# Antibody Fv mutations against an endonuclease domain-containing protein from Candidatus Binatus sp.

Target sequence: MPSSESSHETARKLRRQQTAAEQILWRHLRGRRICNAKFRRQFPIGPYFTDFCSIERRVIVELDGSQHADHSGDDEVRTSYLISRGYLVLRFWNDQVLKSADAVLAGIEKVLSLDSSES

Starting Fv, numbered sequentially along each chain: VH: QVQLVQSGGEVKKPGASVKVSCKASGYNIAFYGTSWVRQAPGQGLEWMGWIIPYNGITKYAQKVQGRVSMTIDTHTSTANMELRSLRSDDTAVYYCAKDWPKWDIRDGRYGMDVWGQGTTVTVSS VL: DVVMTQSPLSLPVTLGQPASISCRSSQSLLDSSGYNYLSWFQQRPGQSPRRLIYKASNRDSGVPDRFSGSGSGTDFTLKISRVEAEDVGVYYCMQDLDFPYTFGGGTKVEIK

Folding the sequences together gives this model.
């Protein structure tokens, strides 16, 4: 069917964008570069593999491939589970990382700075 | 369908404490922040603080720092605010509000989009 | 703390005429994401506040299109193109860029 070939091309494009966004973000997170937080890639928590996880800071960073994807129910189950394990889950669109990495990094830094003060 | 329903009004004496509850329905309280805002009679809105259910992280306005405690019980979908050592100038209507997570910039919908009906607290001798 | 200054404090308006409310912040509300962290709220007599506008110019669902927000940085405006009787109340701007969140002093809109 012609539509299945078009679906495969769309999926390949989305994977390339996600891989590129992950590479950009990892370049900035690795080596304790943001607030001295240790991040790990593809870190397992229960049944889920998280994109980036700082165990000591209890922070997970997840990259999503589409602003209009209909995965809201799956995201809620995943996020609820990760929160139940004591994690804060930060979600960004892949194209936010590709187009505005500084804003994404500023958001991550702001969260990590919350742990170090006033609560 | 999204709703915040607050506990009933209270009359307190100076030096007492008050606890206002705020029950959320139509959304998962664990995914959001909750802000508390008060309004003295005839006055404007005053932000009191904000809480998320992550590690008990709170931010309090300086004016109430040390006298306020905010909690969330995700099991009962209830946010609570306790204000201690009440003074006459704590007389106000107290509101809870659903707040977007400050760090979730995918949507960028910050601000207090859904408010409770308000709880009147009167502090008089 | 970011200081939010509204003007006017009182705004009597003839039905059907436009109204304009100003809000100025003591520091820029524009962050590196390109968004202005400013919201407008309406409080009708005896009611809880209702959000009208978020991120300076985005109208909430169910808010009539006669309401519009504009501005960037430190200067913001809420406009009502044609005031209706139901628009009576107090209007507040609020910033949520930095803690503590702060409100303007309010603008009371009345029908004269």
């Amino acid at each position: 069917m012609p539509s299945s070939e078009s679906s495969h091309e769309t999926a390949r494009k989305l994977r390339r964008q996600q891989t590129a966004a992950e590479q950009i973000l990892w370049r900035h997170l690795r080596g304790r570069r943001i607030c001295n937080a240790k991040f790990r890639r593809q870190f397992p928590i229960g049944p889920y593999f998280t994109d980036f996880c700082s165990i000591e800071r209890r922070v997970i960073v997840e990259l999503d491939g589409s602003q209009h994807a209909d995965h809201s129910g799956d995201d809620e189950v995943r996020t609820s589970y990760l929160i139940s394990r004591g994690y804060l889950v930060l979600r960004f669109w892949n194209d936010q990382v590709l187009k505005s990495a500084d804003a994404v990094l500023a958001g991550i830094e702001k969260v990590l700075s919350l742990d170090s003060s006033e609560s | 369908q999204v709703q915040l329903v607050q506990s009933g009004g209270e009359v307190k004496k100076p030096g007492a404490s008050v606890k206002v509850s705020c029950k959320a329905s139509g959304y998962n309280i664990a995914f959001y922040g909750t802000s508390w805002v008060r309004q003295a009679p005839g006055q404007g809105l005053e932000w009191m603080g904000w809480i998320i259910p992550y590690n008990g992280i709170t931010k309090y306005a300086q004016k109430v720092q040390g006298r306020v405690s905010m909690t969330i019980d995700t099991h009962t979908s209830t946010a609570n605010m306790e204000l201690r050592s009440l003074r006459s100038d704590d007389t106000a209507v107290y509101y809870c509000a659903k707040d977007w997570p400050k760090w979730d910039i995918r949507d960028g919908r910050y601000g207090m989009d859904v408010w409770g009906q308000g709880t009147t607290v009167t502090v008089s001798s | 703390d970011v200081v939010m200054t509204q003007s006017p404090l009182s705004l009597p308006v003839t039905l059907g005429q436009p109204a304009s409310i100003s809000c100025r912040s003591s520091q820029s509300l524009l962050d590196s994401s390109g968004y202005n962290y400013l919201s407008w709220f309406q409080q009708r007599p005896g009611q809880s506040p209702r959000r009208l506008i978020y991120k300076a110019s985005n109208r909430d669902s169910g808010v009539p299109d006669r309401f519009s927000g504009s501005g960037s940085g430190t200067d913001f405006t809420l406009k009502i193109s044609r005031v209706e009787a139901e628009d009576v109340g107090v209007y507040y701007c609020m910033q949520d860029l930095d803690f503590p969140y702060t409100f303007g002093g309010g603008t009371k809109v009345e029908i004269k």

All structures and outcomes here are model predictions, and none has been checked by experiment.

## Heavy W103L

The first candidate puts leucine in place of heavy Trp103, a CDR-H3 residue that rests against target Leu88, Leu90 and Val111. Predicted affinity is lower than for the starting design, which remains the running best.

The model cannot place this candidate on the target with confidence. Leucine is also hydrophobic, but it is probably too small to cover a patch that spans a strand and a helix.

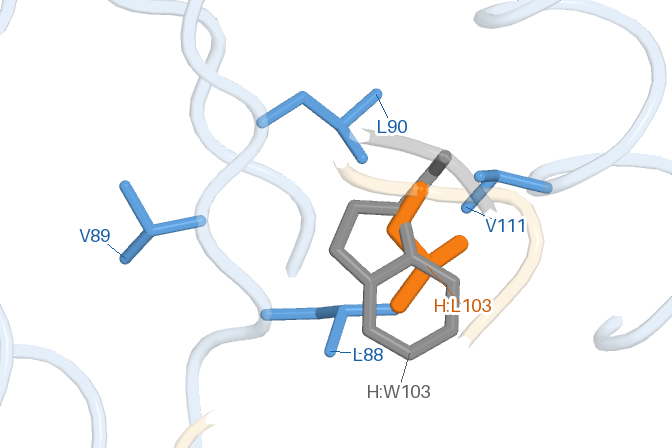
Heavy W103L with target Leu88, Val89, Leu90 and Val111, showing the old side chain in gray, the new one in orange and target residues in blue. The close-ups each come from a single predicted structure, whose polar contacts are dashed; a bond that most other predictions lack is treated as absent in the text.

## Heavy A30F

Heavy Ala30, in CDR-H1, only grazes target Ile83 and here becomes phenylalanine. This candidate is less likely to bind, by the model, so the alanine stays.

No reliable binding arrangement emerges. There may be little room for a larger side chain beside the target helix.

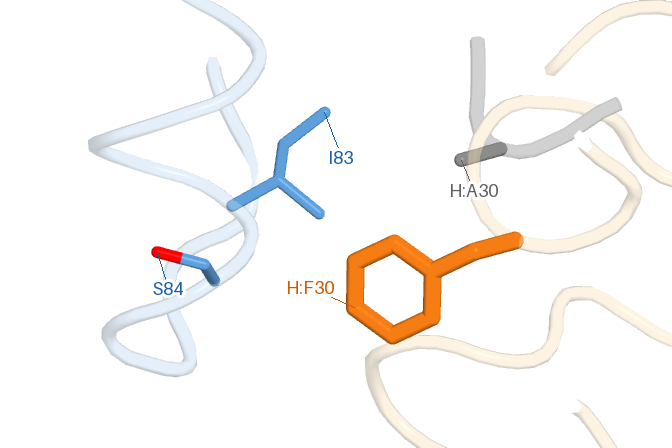
Heavy A30F near target Ile83 and Ser84.

## Heavy N55G

This mutation removes the side chain of heavy Asn55, a CDR-H2 residue with no lasting target contact. The candidate scores below the running best and is dropped.

Its position on the target is uncertain, and no lost contact accounts for that. Glycine may loosen the loop while offering the target nothing in return.

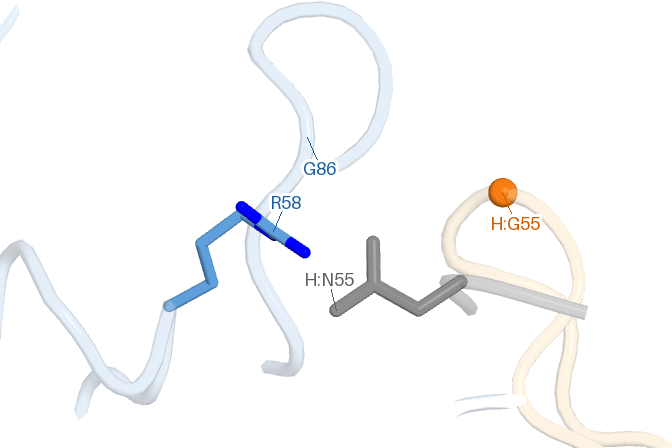
Heavy N55G near target Arg58 and Gly86.

## Heavy N55R

The same asparagine, still without a stable target partner, now becomes arginine. Predicted affinity is much higher, and this candidate becomes the running best.

Heavy Arg55 forms a salt bridge with target Asp115, hydrogen-bonds to the backbone of target Glu56 and Arg57, and lies against Arg57 and Asp115. Elsewhere, heavy Ile105 now leans on target Gln96. The long, positively charged side chain appears to reach partners that asparagine and glycine cannot, outweighing any repulsion from target Arg57.

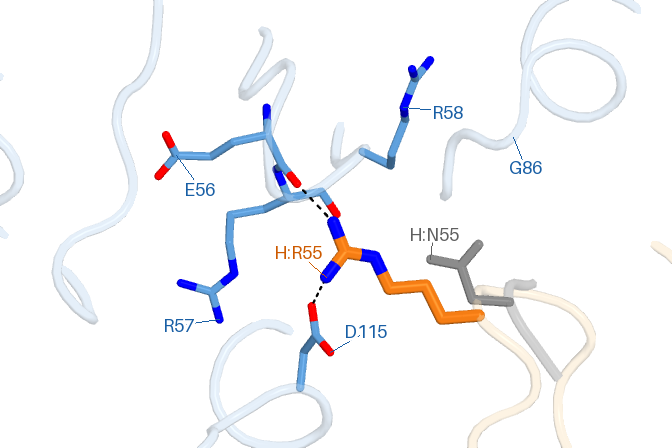
Heavy N55R with target Glu56, Arg57, Arg58, Gly86 and Asp115.

## Heavy F31M

Methionine replaces heavy Phe31 of CDR-H1, whose ring lies along a target helix at Glu76, Thr79, Ser80 and Ile83. Predicted binding is about the same, and the running best keeps its phenylalanine.

Heavy Met31 touches only target Thr79 and Ile83, while heavy Asn28 gains a hydrogen bond to target Ser80. That bond may offset the reduced packing, or Thr79 and Ile83 may be the contacts that matter.

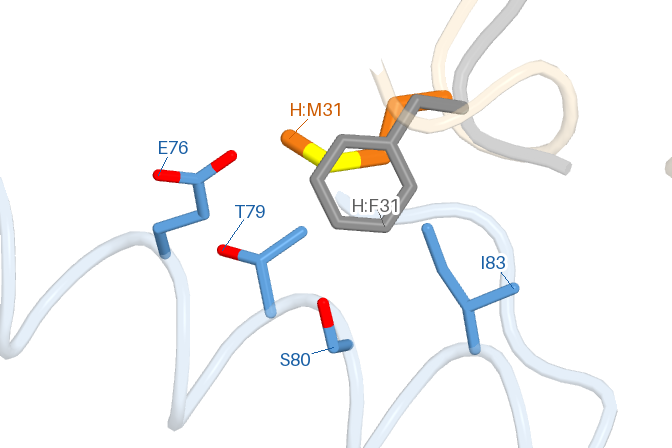
Heavy F31M with target Glu76, Thr79, Ser80 and Ile83.

## Heavy A30V

Heavy Ala30, in faint contact with target Ile83, is changed to valine. The mutation is predicted to weaken binding and is not kept.

Valine does settle against target Ile83, so the contacts do not explain the loss. Taken with the phenylalanine result, this suggests that extra bulk here costs more than the added packing returns.

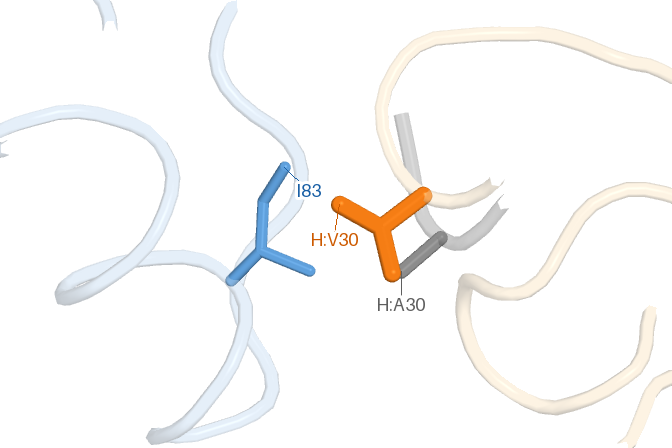
Heavy A30V beside target Ile83.

## Light D98E

In CDR-L3, light Asp98 just brushes target Lys110, and glutamate extends its acidic side chain by one carbon. The candidate scores level with the running best, which stays as it is.

Light Glu98 holds no persistent contact with the target. The extra reach yields no salt bridge, and this position seems to contribute little with either acid.

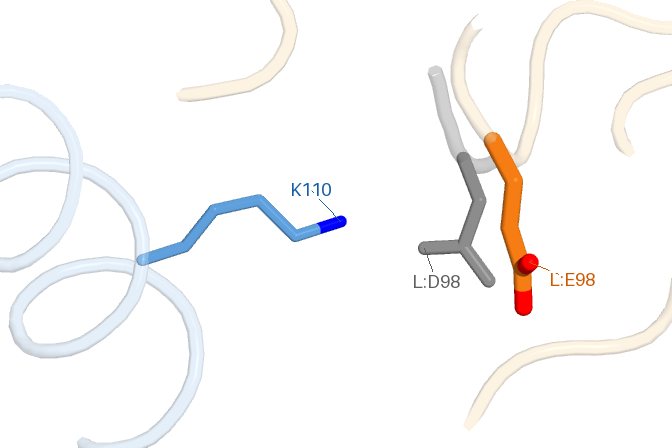
Light D98E near target Lys110.

## Heavy R106G

Glycine replaces heavy Arg106 in CDR-H3. The arginine forms salt bridges with target Asp64 and Asp75 and lies against target Arg91, Phe92 and Trp93, despite sharing Arg91's charge. Its backbone also hydrogen-bonds to Trp93. This candidate is predicted to bind far worse and is set aside.

Heavy Gly106 has no stable target contact, and the Fv shifts on the target. Heavy Phe31 loses target Ser80, heavy Trp103 loses target Leu88, and heavy Arg55 loses its bond to the backbone of target Arg57. Losses this widespread suggest that the arginine anchors the whole interface.

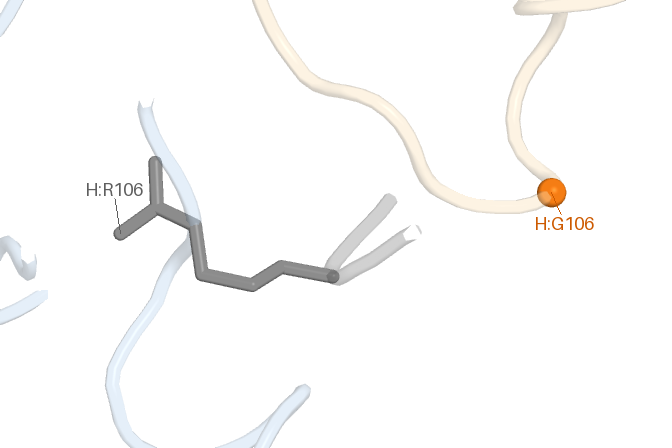
Heavy R106G, with the old binder laid onto the new pose and no target residue close enough to be drawn.

## Heavy Y54R

Heavy Tyr54 of CDR-H2 hydrogen-bonds to the backbone of target Arg57 and nestles against target Arg58, Val59 and Leu88. With arginine in its place, predicted affinity is far lower, so the tyrosine is retained.

The model finds no convincing placement for the candidate. The likely cost is trading a flat ring on a partly hydrophobic surface for a positive charge near target Arg57 and Arg58. Arginine's success at neighbouring heavy position 55 may depend on having target Asp115 within reach.

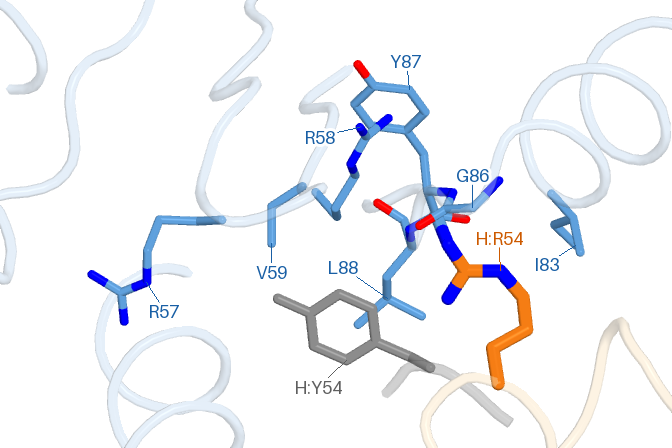
Heavy Y54R with target Arg57, Arg58, Val59, Ile83, Gly86, Tyr87 and Leu88.

## Heavy I105Y

Tyrosine replaces heavy Ile105, a CDR-H3 residue that sits against target Phe92 and Gln96. The mutation is predicted to strengthen binding, and it joins N55R in the new running best.

Heavy Tyr105 lies against target Phe92 and Gly107, and its backbone hydrogen-bonds to target Gln96 and to the backbone of target Arg91. Heavy Trp103 also gains a backbone-to-backbone bond with Arg91, and heavy Asp104 now rests on that residue. An aromatic ring plausibly fills the space over Gly107, which has no side chain, and seats the loop along the target strand.

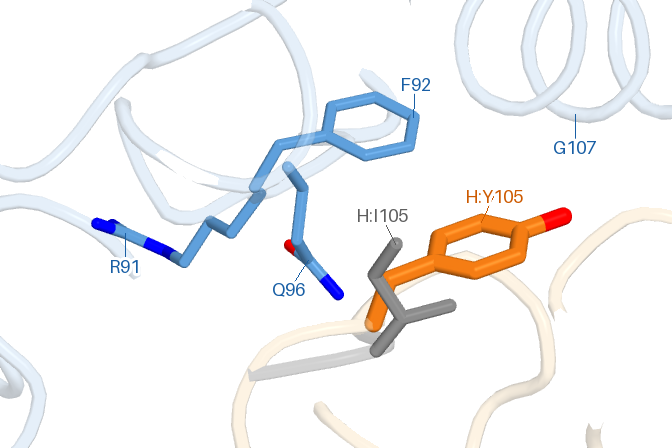
Heavy I105Y with target Arg91, Phe92, Gln96 and Gly107.

## Heavy I57G

Heavy Ile57 in CDR-H2, which contacts target Leu114, is cut back to glycine. The candidate scores below the running best and goes no further.

Heavy Gly57 only skims target Asp115. Losing the hydrophobic contact with Leu114 is the probable cause, perhaps along with a more flexible loop.

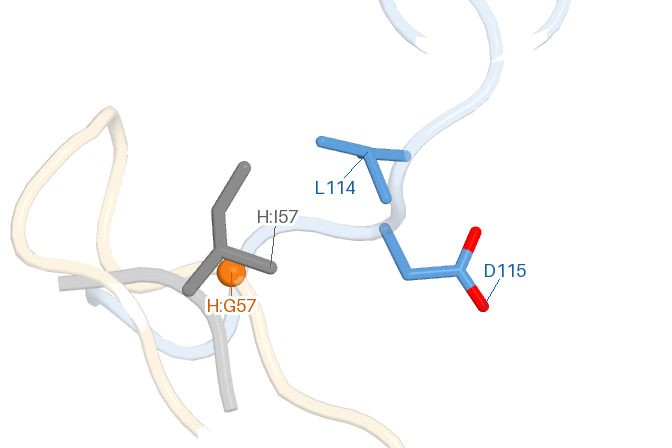
Heavy I57G with target Leu114 and Asp115.

## Heavy R106Y

This candidate swaps heavy Arg106 for tyrosine. In the current running best, the arginine keeps its salt bridges to target Asp64 and Asp75 and its contacts along target Arg91 to Trp93, and also hydrogen-bonds to target His71. By the model, the candidate is much less likely to bind, and the arginine stays.

Heavy Tyr106 hydrogen-bonds to target Asp64 and Asp75, lies against Asp64, Arg91 and Trp93, and pairs its backbone with that of Arg91. However, heavy Trp103 loses target Leu90 and its backbone bond to Arg91, and heavy Asp104 loses Arg91 too. Neutral hydrogen bonds seem a poor substitute for salt bridges, and the rigid ring may displace the rest of the loop.

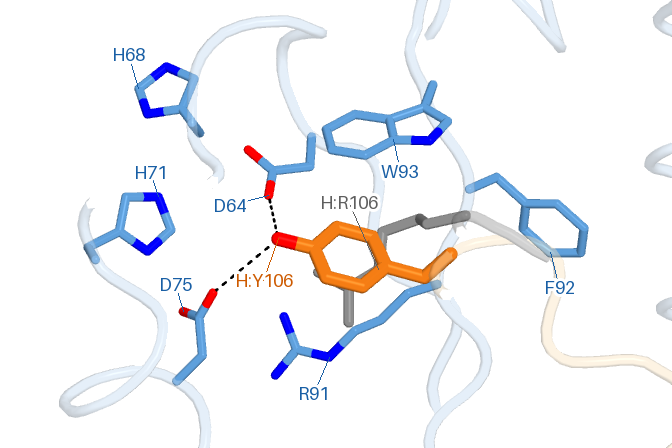
Heavy R106Y with target Asp64, His68, His71, Asp75, Arg91, Phe92 and Trp93.

## Heavy Y105F

Phenylalanine removes the hydroxyl from heavy Tyr105, whose ring rests on target Phe92 and Gly107 while its backbone bonds to target Arg91 and Gln96. Predicted affinity is essentially unchanged, and tyrosine remains in the running best.

Heavy Phe105 preserves all these contacts. The advantage over isoleucine therefore seems to come from the ring, with little help from the hydroxyl.

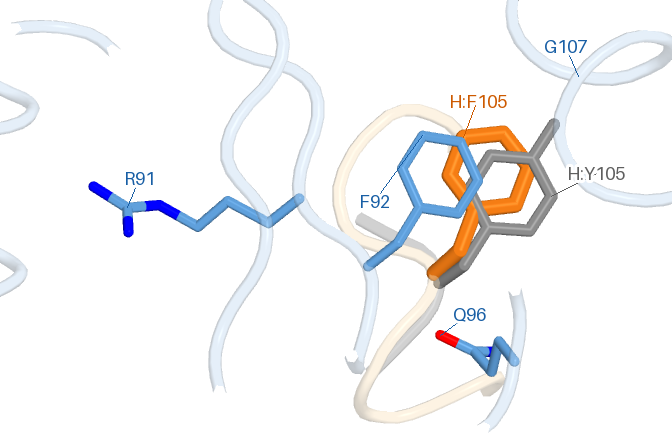
Heavy Y105F with target Arg91, Phe92, Gln96 and Gly107.

## Heavy R106T

Threonine takes the place of heavy Arg106, which reaches target Asp64, His71 and Asp75 and lies along target Arg91, Phe92 and Trp93. The candidate is predicted to bind worse and is not carried forward.

Heavy Thr106 still touches target Arg91, Phe92 and Trp93, but the salt bridges and hydrogen bonds are gone. It may cost less than glycine or tyrosine because it keeps some packing without crowding the loop. All of these replacements lack the positive charge that the target aspartates appear to favor.

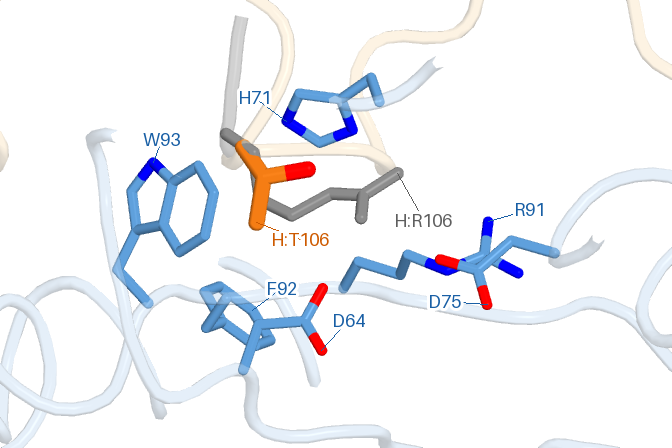
Heavy R106T with target Asp64, His71, Asp75, Arg91, Phe92 and Trp93.

## The resulting design

The best design overall carries heavy N55R/I105Y. It is predicted to bind far better than the starting Fv, and the model is confident in its interface.

Final sequence: VH: QVQLVQSGGEVKKPGASVKVSCKASGYNIAFYGTSWVRQAPGQGLEWMGWIIPYRGITKYAQKVQGRVSMTIDTHTSTANMELRSLRSDDTAVYYCAKDWPKWDYRDGRYGMDVWGQGTTVTVSS VL: DVVMTQSPLSLPVTLGQPASISCRSSQSLLDSSGYNYLSWFQQRPGQSPRRLIYKASNRDSGVPDRFSGSGSGTDFTLKISRVEAEDVGVYYCMQDLDFPYTFGGGTKVEIK

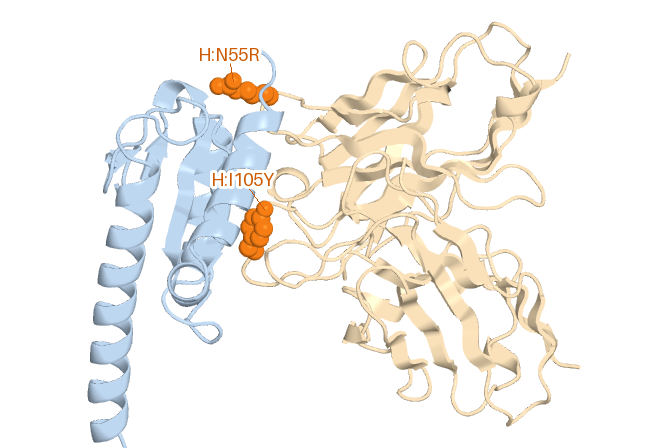
The whole final complex, with the target in pale blue, the binder in pale orange and the side chains that differ from the start as orange spheres.

## What this target wants from a binder

The predictions favor an interface carried by CDR-H3 and CDR-H2. In CDR-H3, they call for arginine at heavy 106 to pair with target Asp64 and Asp75, tryptophan at heavy 103 over target Leu88, Leu90 and Val111, and tyrosine or phenylalanine at heavy 105 against target Phe92 and Gly107. With these in place, the loop's backbone pairs with the target strand at Arg91.

In CDR-H2, they favor tyrosine at heavy 54 against target Arg58, Val59 and Leu88, arginine at heavy 55 to reach target Asp115 and the backbone of Glu56 and Arg57, and a hydrophobic residue such as isoleucine at heavy 57 on target Leu114. The edges are more tolerant: heavy 31 accepts phenylalanine or methionine, and light 98 either acid.

The predictions argue against enlarging heavy Ala30, shrinking heavy Trp103, putting a positive charge at heavy 54, and using glycine at heavy 55 or 57. They also disfavor replacing heavy Arg106 with a neutral residue, even one that hydrogen-bonds to the same target aspartates.